Q: The target is the ribonuclease VapC from Actinomycetes.

Target sequence: MLADKSAFEWVLRDDHAAADFAEITSAPGSLVASCHLTALEIGYSARSHQDYLAKITGQKSLVWLPLTEEVMDRALTVQGILAERGGHRLPIPDLIIAATAEVHGATVLHVDSDYQTIAEITGQPQHRLRTS

Starting minibinder: MEERIKRATSNIIDYIKEQYGMPDEELEKARELLTKALQKAKSPQLFVLRFLAVLSEGKFTQDDIIEILEMGVDDESGDNNEVFDYLERLVNR

A model of the two together, with the target as the first chain:
Amino acid sequence: MLADKSAFEWVLRDDHAAADFAEITSAPGSLVASCHLTALEIGYSARSHQDYLAKITGQKSLVWLPLTEEVMDRALTVQGILAERGGHRLPIPDLIIAATAEVHGATVLHVDSDYQTIAEITGQPQHRLRTS
Amino acid sequence: MEERIKRATSNIIDYIKEQYGMPDEELEKARELLTKALQKAKSPQLFVLRFLAVLSEGKFTQDDIIEILEMGVDDESGDNNEVFDYLERLVNR
Repeated sequence: MLADKSAFEWVLRDDHAAADFAEITSAPGSLVASCHLTALEIGYSARSHQDYLAKITGQKSLVWLPLTEEVMDRALTVQGILAERGGHRLPIPDLIIAATAEVHGATVLHVDSDYQTIAEITGQPQHRLRTS
Repeated sequence: MEERIKRATSNIIDYIKEQYGMPDEELEKARELLTKALQKAKSPQLFVLRFLAVLSEGKFTQDDIIEILEMGVDDESGDNNEVFDYLERLVNR
């Protein structure tokens, strides 16, 4: 599982999302990973230095999937397919995170319909966290 | 998983030292308790995220941090929902 910013935010504020996350991460051999881009986005949203350090400490406790040239090439290809449909304006982080998950064989864990839209193109596995 | 717990524990203890200024003796107690809590947790990853979110509020004393970790170790369910529900009430007081 590769979680995006929305997954990490919802887990902290919604009991159903937290329970779903806990179930996913309690299975043997199951892990929730992050990546540098998600960590940067989480750091961007921090409200103070103390909050920033806590958020980054949490991210550094996770496995990180690498943002390789192959990932970036795939994100660009998917953007091009979206452009054929008049929809290339999906957020750049979502394209890159979805491509990171696809290239490394991970399921995207999220609360963001953009990943469902991307999966309609790529067929990649994605799991929307249960909310309220 | 064991290596991930050790890494997470060390990172969190460094955070506590920097942000709360806990003495070395208490930091070693906190390290021991945190390791035990993470080993017992149904989701160590969720515990880490929730614990750091609570610590980032800056509303707890050094003694409160130790008590929180003791509650995590004593939680027989391993889901820690009661622990974090209690802490959320304290933060909102």

A: All structures and binding outcomes here are computed predictions rather than measurements.

Q: The first round is Y15E. Binder Tyr15, in helix 1, hydrogen-bonds to the backbone of target Gln50 and rests against Leu53 and Ala54. Is the edit bad news for binding?

A: Yes, predicted binding suffers badly. Glutamate only grazes that target helix, and binder Leu55 loses its backbone hydrogen bond to target Gln50. Binder Arg50 gains a hydrogen bond and a salt bridge elsewhere, but replacing a ring with a charge beside a nonpolar patch probably costs much more.

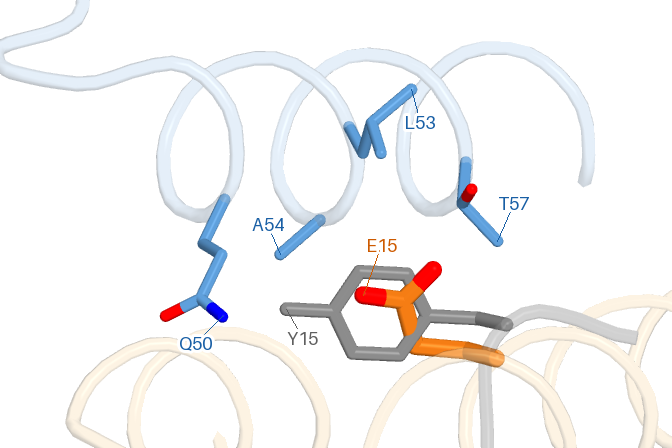
Y15E, with the old side chain in gray, the new one in orange, and target Gln50, Leu53, Ala54 and Thr57 in blue. Only one of the repeated predictions is pictured each time, with dashes for its possible hydrogen bonds; the description keeps to bonds found in a majority of the models.

Q: Binder Tyr20, also in helix 1, only brushes target Gln50. Does Y20H weaken binding?

A: No, predicted binding looks unaffected. Histidine makes the same glancing contact, which suggests that neither ring contributes much. The starting design remains the baseline.

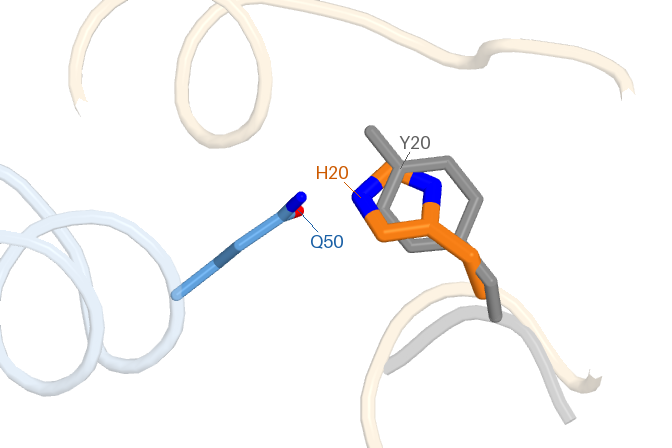
Y20H beside target Gln50.

Q: Binder Ala8, in helix 1, scarcely reaches target Ser61. Does A8L make the binder stickier?

A: No, it is predicted to be less sticky. Leucine does settle against target Ser61, but binder Leu52 loses contact with target Ala54. Extra bulk against a small polar residue may disturb how the binder sits.

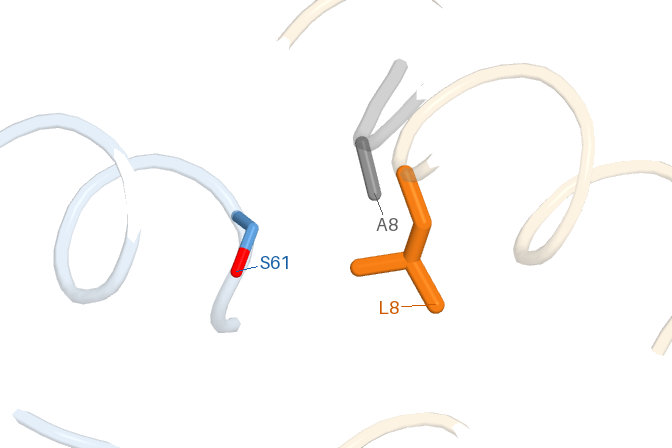
A8L beside target Ser61.

Q: In helix 3, binder Ser56 lightly touches target Gln50, Asp51 and Ala54. How would you classify S56G: enhancing, neutral or detrimental?

A: Enhancing, by the prediction, so S56G enters the baseline. Glycine itself makes little contact, but binder Gln45 now meets target Phe21, and binder Arg50 reaches target Leu12 and the Val11 backbone. Removing the side chain may let the helix seat better. Some of those contacts also appear with Y15E and Y20H, so they are not a full explanation.

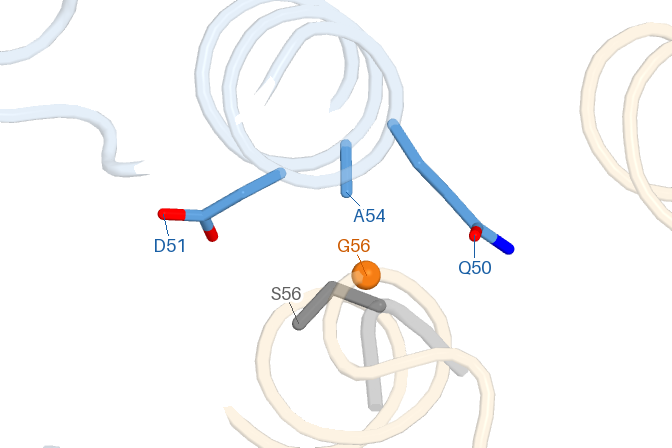
S56G with target Gln50, Asp51 and Ala54.

Q: Binder Leu49, in helix 3, nestles against target Phe8, Phe21 and Gly58. Quick check on L49V: gain, loss or wash?

A: A predicted loss. Of those partners, valine keeps only Phe8, and binder Arg50 loses its links to target Val11 and Asp15. The shorter side chain probably cannot span this hydrophobic patch.

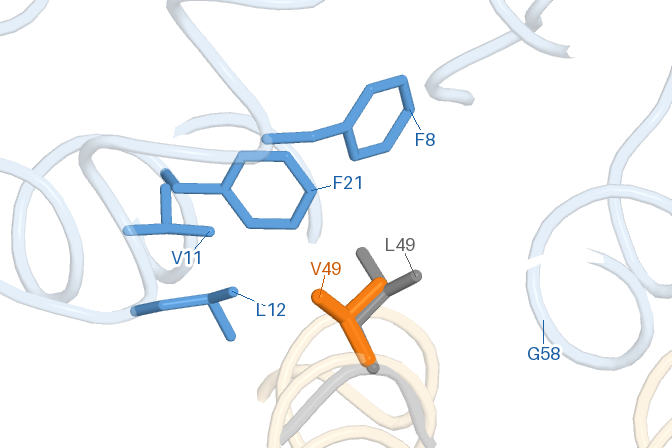
L49V among target Phe8, Val11, Leu12, Phe21 and Gly58.

Q: Binder Gly56 skims target Ser48, Gln50, Asp51 and Ala54. Is binding impaired by G56R?

A: Yes, severely, in the model. Arginine lies against target Asp51 and Ala54 and forms a salt bridge with Asp51, but it also approaches the target's positive Lys55. Binder Arg50 and Leu52 both lose packing. Crowding and repulsion likely outweigh the salt bridge, consistent with glycine outranking serine here.

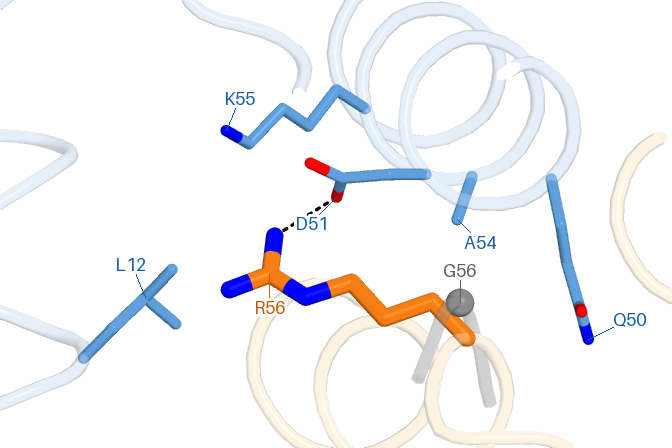
G56R with target Gln50, Asp51, Ala54 and Lys55.

Q: Binder Leu52, in helix 3, sits against target Ala54 and Thr57. Frankly, is L52Y bad news?

A: Yes, predicted binding falls sharply. Tyrosine keeps those partners and adds target Gly58, but binder Leu49 loses its own contact with Gly58. Binder Gln19 also parts from target Gln50, and binder Arg50 loses its salt bridge. The ring seems too large to fit without displacing its neighbors.

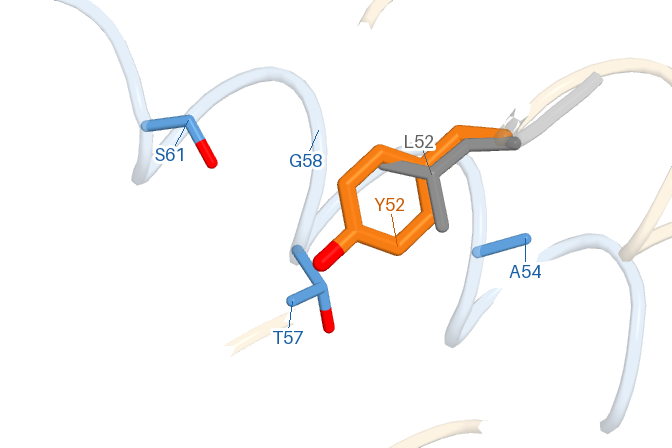
L52Y with target Ala54, Thr57, Gly58 and Ser61.

Q: Earlier in helix 3, binder Leu46 leans on target Ala18 and Phe21. Does L46W weaken binding?

A: Yes, it is predicted to. Tryptophan spreads onto target Val11, Leu12 and Ala22 as well, while binder Ser43 shifts from target Ala22 to Thr25. Binder Gln45 loses target Phe21, and binder Arg50 loses its hydrogen bond to target Val11. The wider coverage apparently comes at the expense of the surrounding fit.

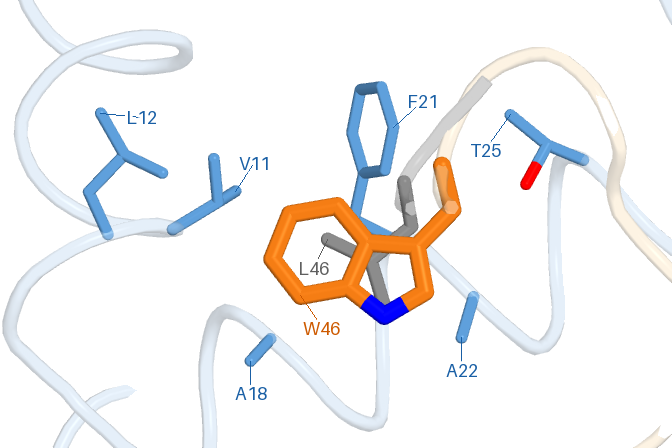
L46W among target Val11, Leu12, Ala18, Phe21, Ala22 and Thr25.

Q: Back to binder Leu49, against target Phe8, Phe21 and Gly58. Does L49H make the binder stickier?

A: No, about equally sticky in the model, so leucine stays. Histidine contacts target Phe8, Val11 and Leu12 and hydrogen-bonds to the Phe8 backbone. Binder Asn11 and Gly56 gain hydrogen bonds, while binder Arg50 loses contacts. Unlike valine, histidine may reach far enough to replace what it gives up.

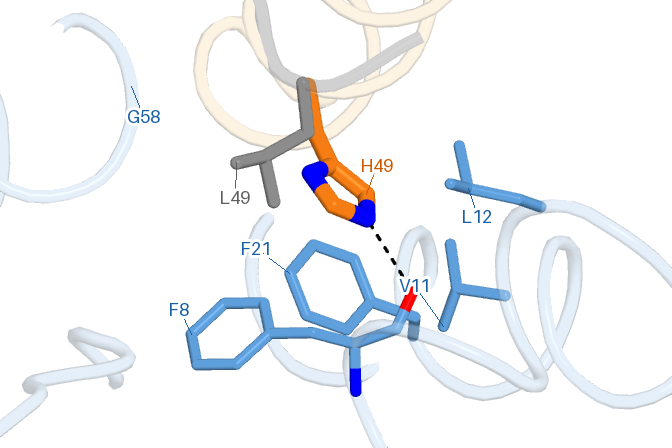
L49H among target Phe8, Val11, Leu12, Phe21 and Gly58.

Q: Binder Leu87, in helix 5, has no lasting contact with the target. Is L87A enhancing, neutral or detrimental for affinity?

A: Enhancing, as computed, and the baseline becomes S56G/L87A. Alanine makes no lasting contact either. Binder Leu46 picks up target Val11, while binder Gln45 and Leu49 lose target Phe21 and binder Arg50 loses a hydrogen bond. These contacts don't explain the gain, which might come from a change in the binder's own packing.

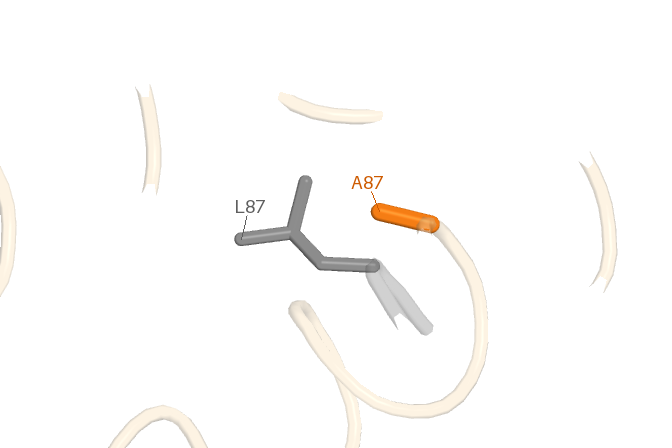
L87A, with no target residue near enough to be drawn.

Q: Binder Arg4, in helix 1, hydrogen-bonds to the backbone of target Leu62 and lies against Val63. Is R4Q a gain, a loss or a wash?

A: A predicted wash, so it is not kept. Glutamine gives up that hydrogen bond and touches target Leu31 and Val63, while binder Asn11 gains a hydrogen bond to target Ser61. The changes plausibly cancel out.

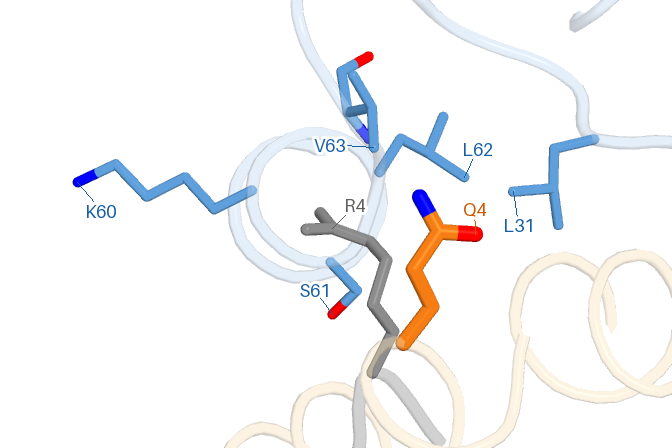
R4Q with target Leu31, Ser61, Leu62 and Val63.

Q: Binder Gln19, in helix 1, rests on target Gln50. Is binding impaired by Q19Y?

A: Yes, modelled binding is impaired. Yet tyrosine keeps target Gln50, adds Leu53 and hydrogen-bonds to His49, and binder Lys42 reaches target Ser26. The contacts offer no clear reason for the drop.

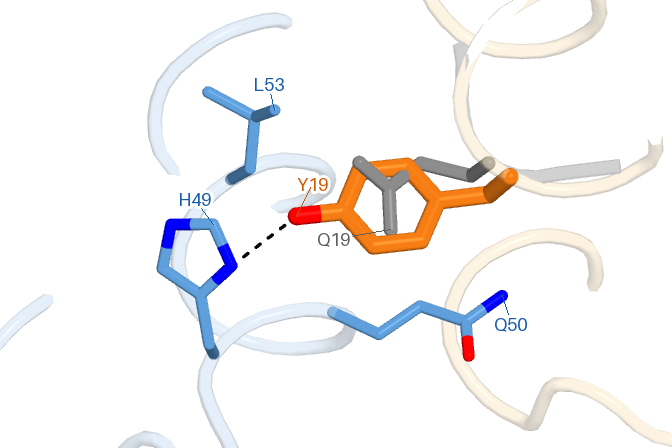
Q19Y with target His49, Gln50 and Leu53.

Q: In helix 5, binder Asn81 just grazes target Asp15. Is N81R bad news for binding?

A: No, the prediction is neutral, and the baseline holds. Arginine lies against target Asp15 without forming a salt bridge. Opposite charges that are merely close may add little at the edge of an interface.

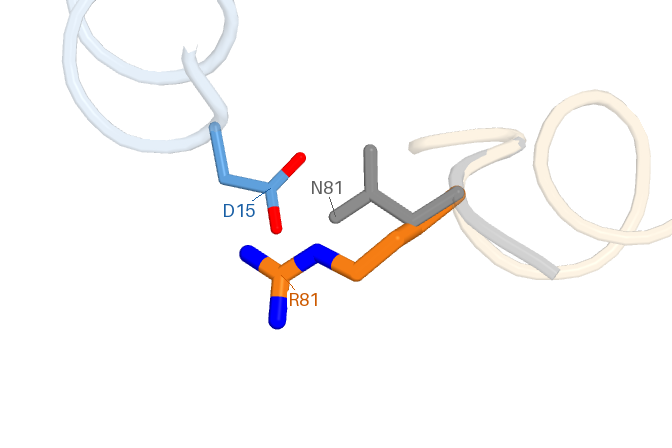
N81R beside target Asp15.

Q: Binder Gln45, in helix 3, hydrogen-bonds to the backbone of target Val32 and touches Leu62. Does Q45M weaken binding?

A: No, computed binding is about the same. Methionine lacks that hydrogen bond but fits against target Ser61 and Leu62, so nonpolar contact may make up the difference. Glutamine stays.

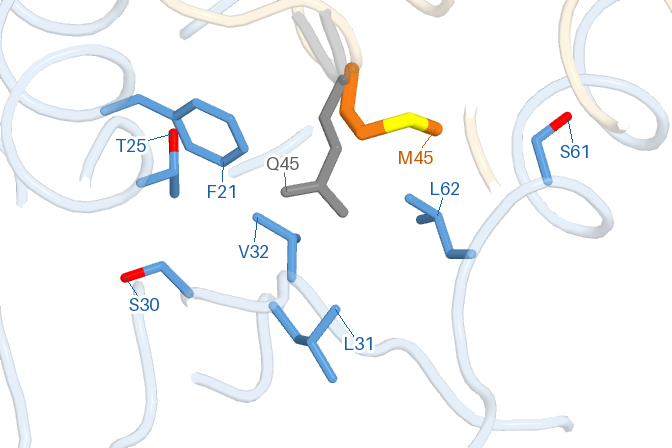
Q45M with target Phe21, Leu31, Val32, Ser61 and Leu62.

Q: This round returns to binder Arg4, with its hydrogen bond to target Leu62 and its contact with Val63. Does R4Y make the binder stickier?

A: Yes, it is expected to be stickier, and R4Y joins the baseline. Tyrosine lies across target Ser61 and Leu62, and binder Arg7 and Asn11 both gain hydrogen bonds to Ser61, although binder Gln45 and Leu49 lose some packing. The flat ring may seat this end of helix 1 in a way that flexible arginine and glutamine do not.

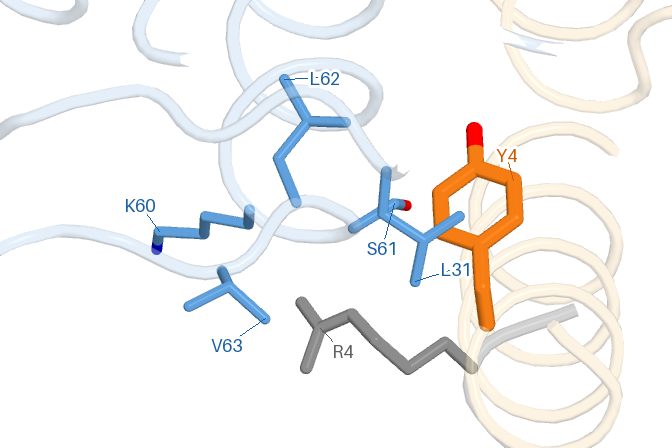
R4Y with target Leu31, Ser61, Leu62 and Val63.

Q: Binder Tyr15 still bonds to the backbone of target Gln50 and covers Leu53 and Ala54. Would you class Y15D as enhancing, neutral or detrimental?

A: Strongly detrimental to predicted affinity. Aspartate hardly reaches target Leu53, Ala54 and Thr57, and the hydrogen bond is gone. As with glutamate, a short acid likely cannot replace the ring's surface or its hydroxyl's reach.

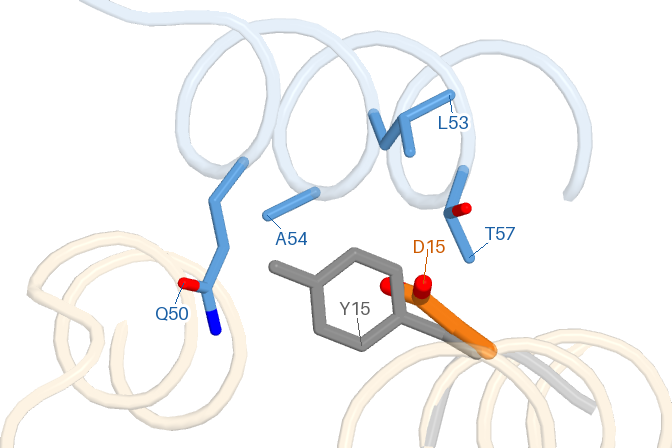
Y15D with target Gln50, Leu53, Ala54 and Thr57.

Q: Binder Arg7, in helix 1, lies along target Ser61 and hydrogen-bonds to its backbone. Quick check on R7K: gain, loss or wash?

A: A wash in the model, so arginine stays. Lysine still touches target Ser61 and bonds to the backbone of target Lys60 instead. Either long, positive side chain seems able to serve here.

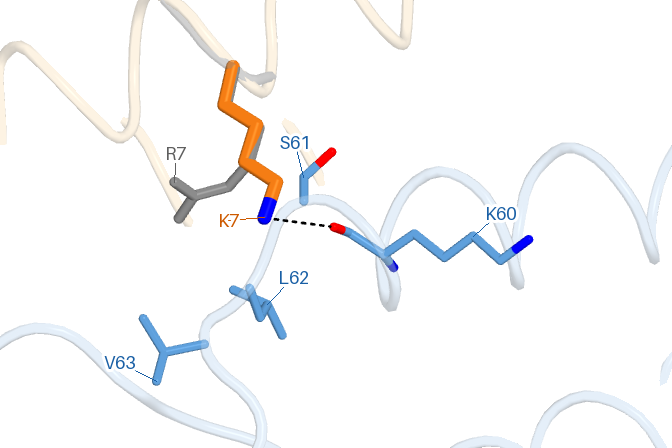
R7K with target Lys60, Ser61, Leu62 and Val63.

Q: Which design ranks best overall?

A: R4Y/S56G/L87A, which ranks far above the start in predicted binding and has a confidently modelled interface.

Its sequence: MEEYIKRATSNIIDYIKEQYGMPDEELEKARELLTKALQKAKSPQLFVLRFLAVLGEGKFTQDDIIEILEMGVDDESGDNNEVFDYAERLVNR

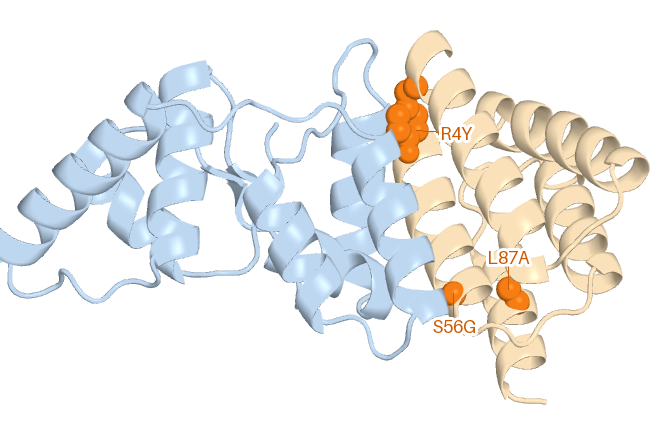
The whole final complex, with the target in pale blue, the binder in pale orange and the R4Y/S56G/L87A positions as orange spheres.

Q: So what does this target want from a binder?

A: The predictions favor an interface carried by binder helices 1 and 3. On helix 3, Leu46 and Leu49 cover the hydrophobic patch around target Phe8 and Phe21, and binder Leu52 meets target Ala54 and Thr57. Medium-sized side chains suit these positions, with histidine tolerated at 49. Position 45 accepts glutamine or methionine, and position 56 does best with glycine.

On helix 1, they favor Tyr15 against target Gln50, Leu53 and Ala54, tyrosine at position 4 against target Ser61 and Leu62, and a long hydrogen-bond donor at position 7. Away from the interface, they prefer alanine to leucine at binder position 87.

They argue against acids at binder position 15, shortening Leu49 to valine, and added bulk at 8, 19, 46, 52 or 56. Each of those larger side chains makes new contacts of its own, yet lowers predicted binding.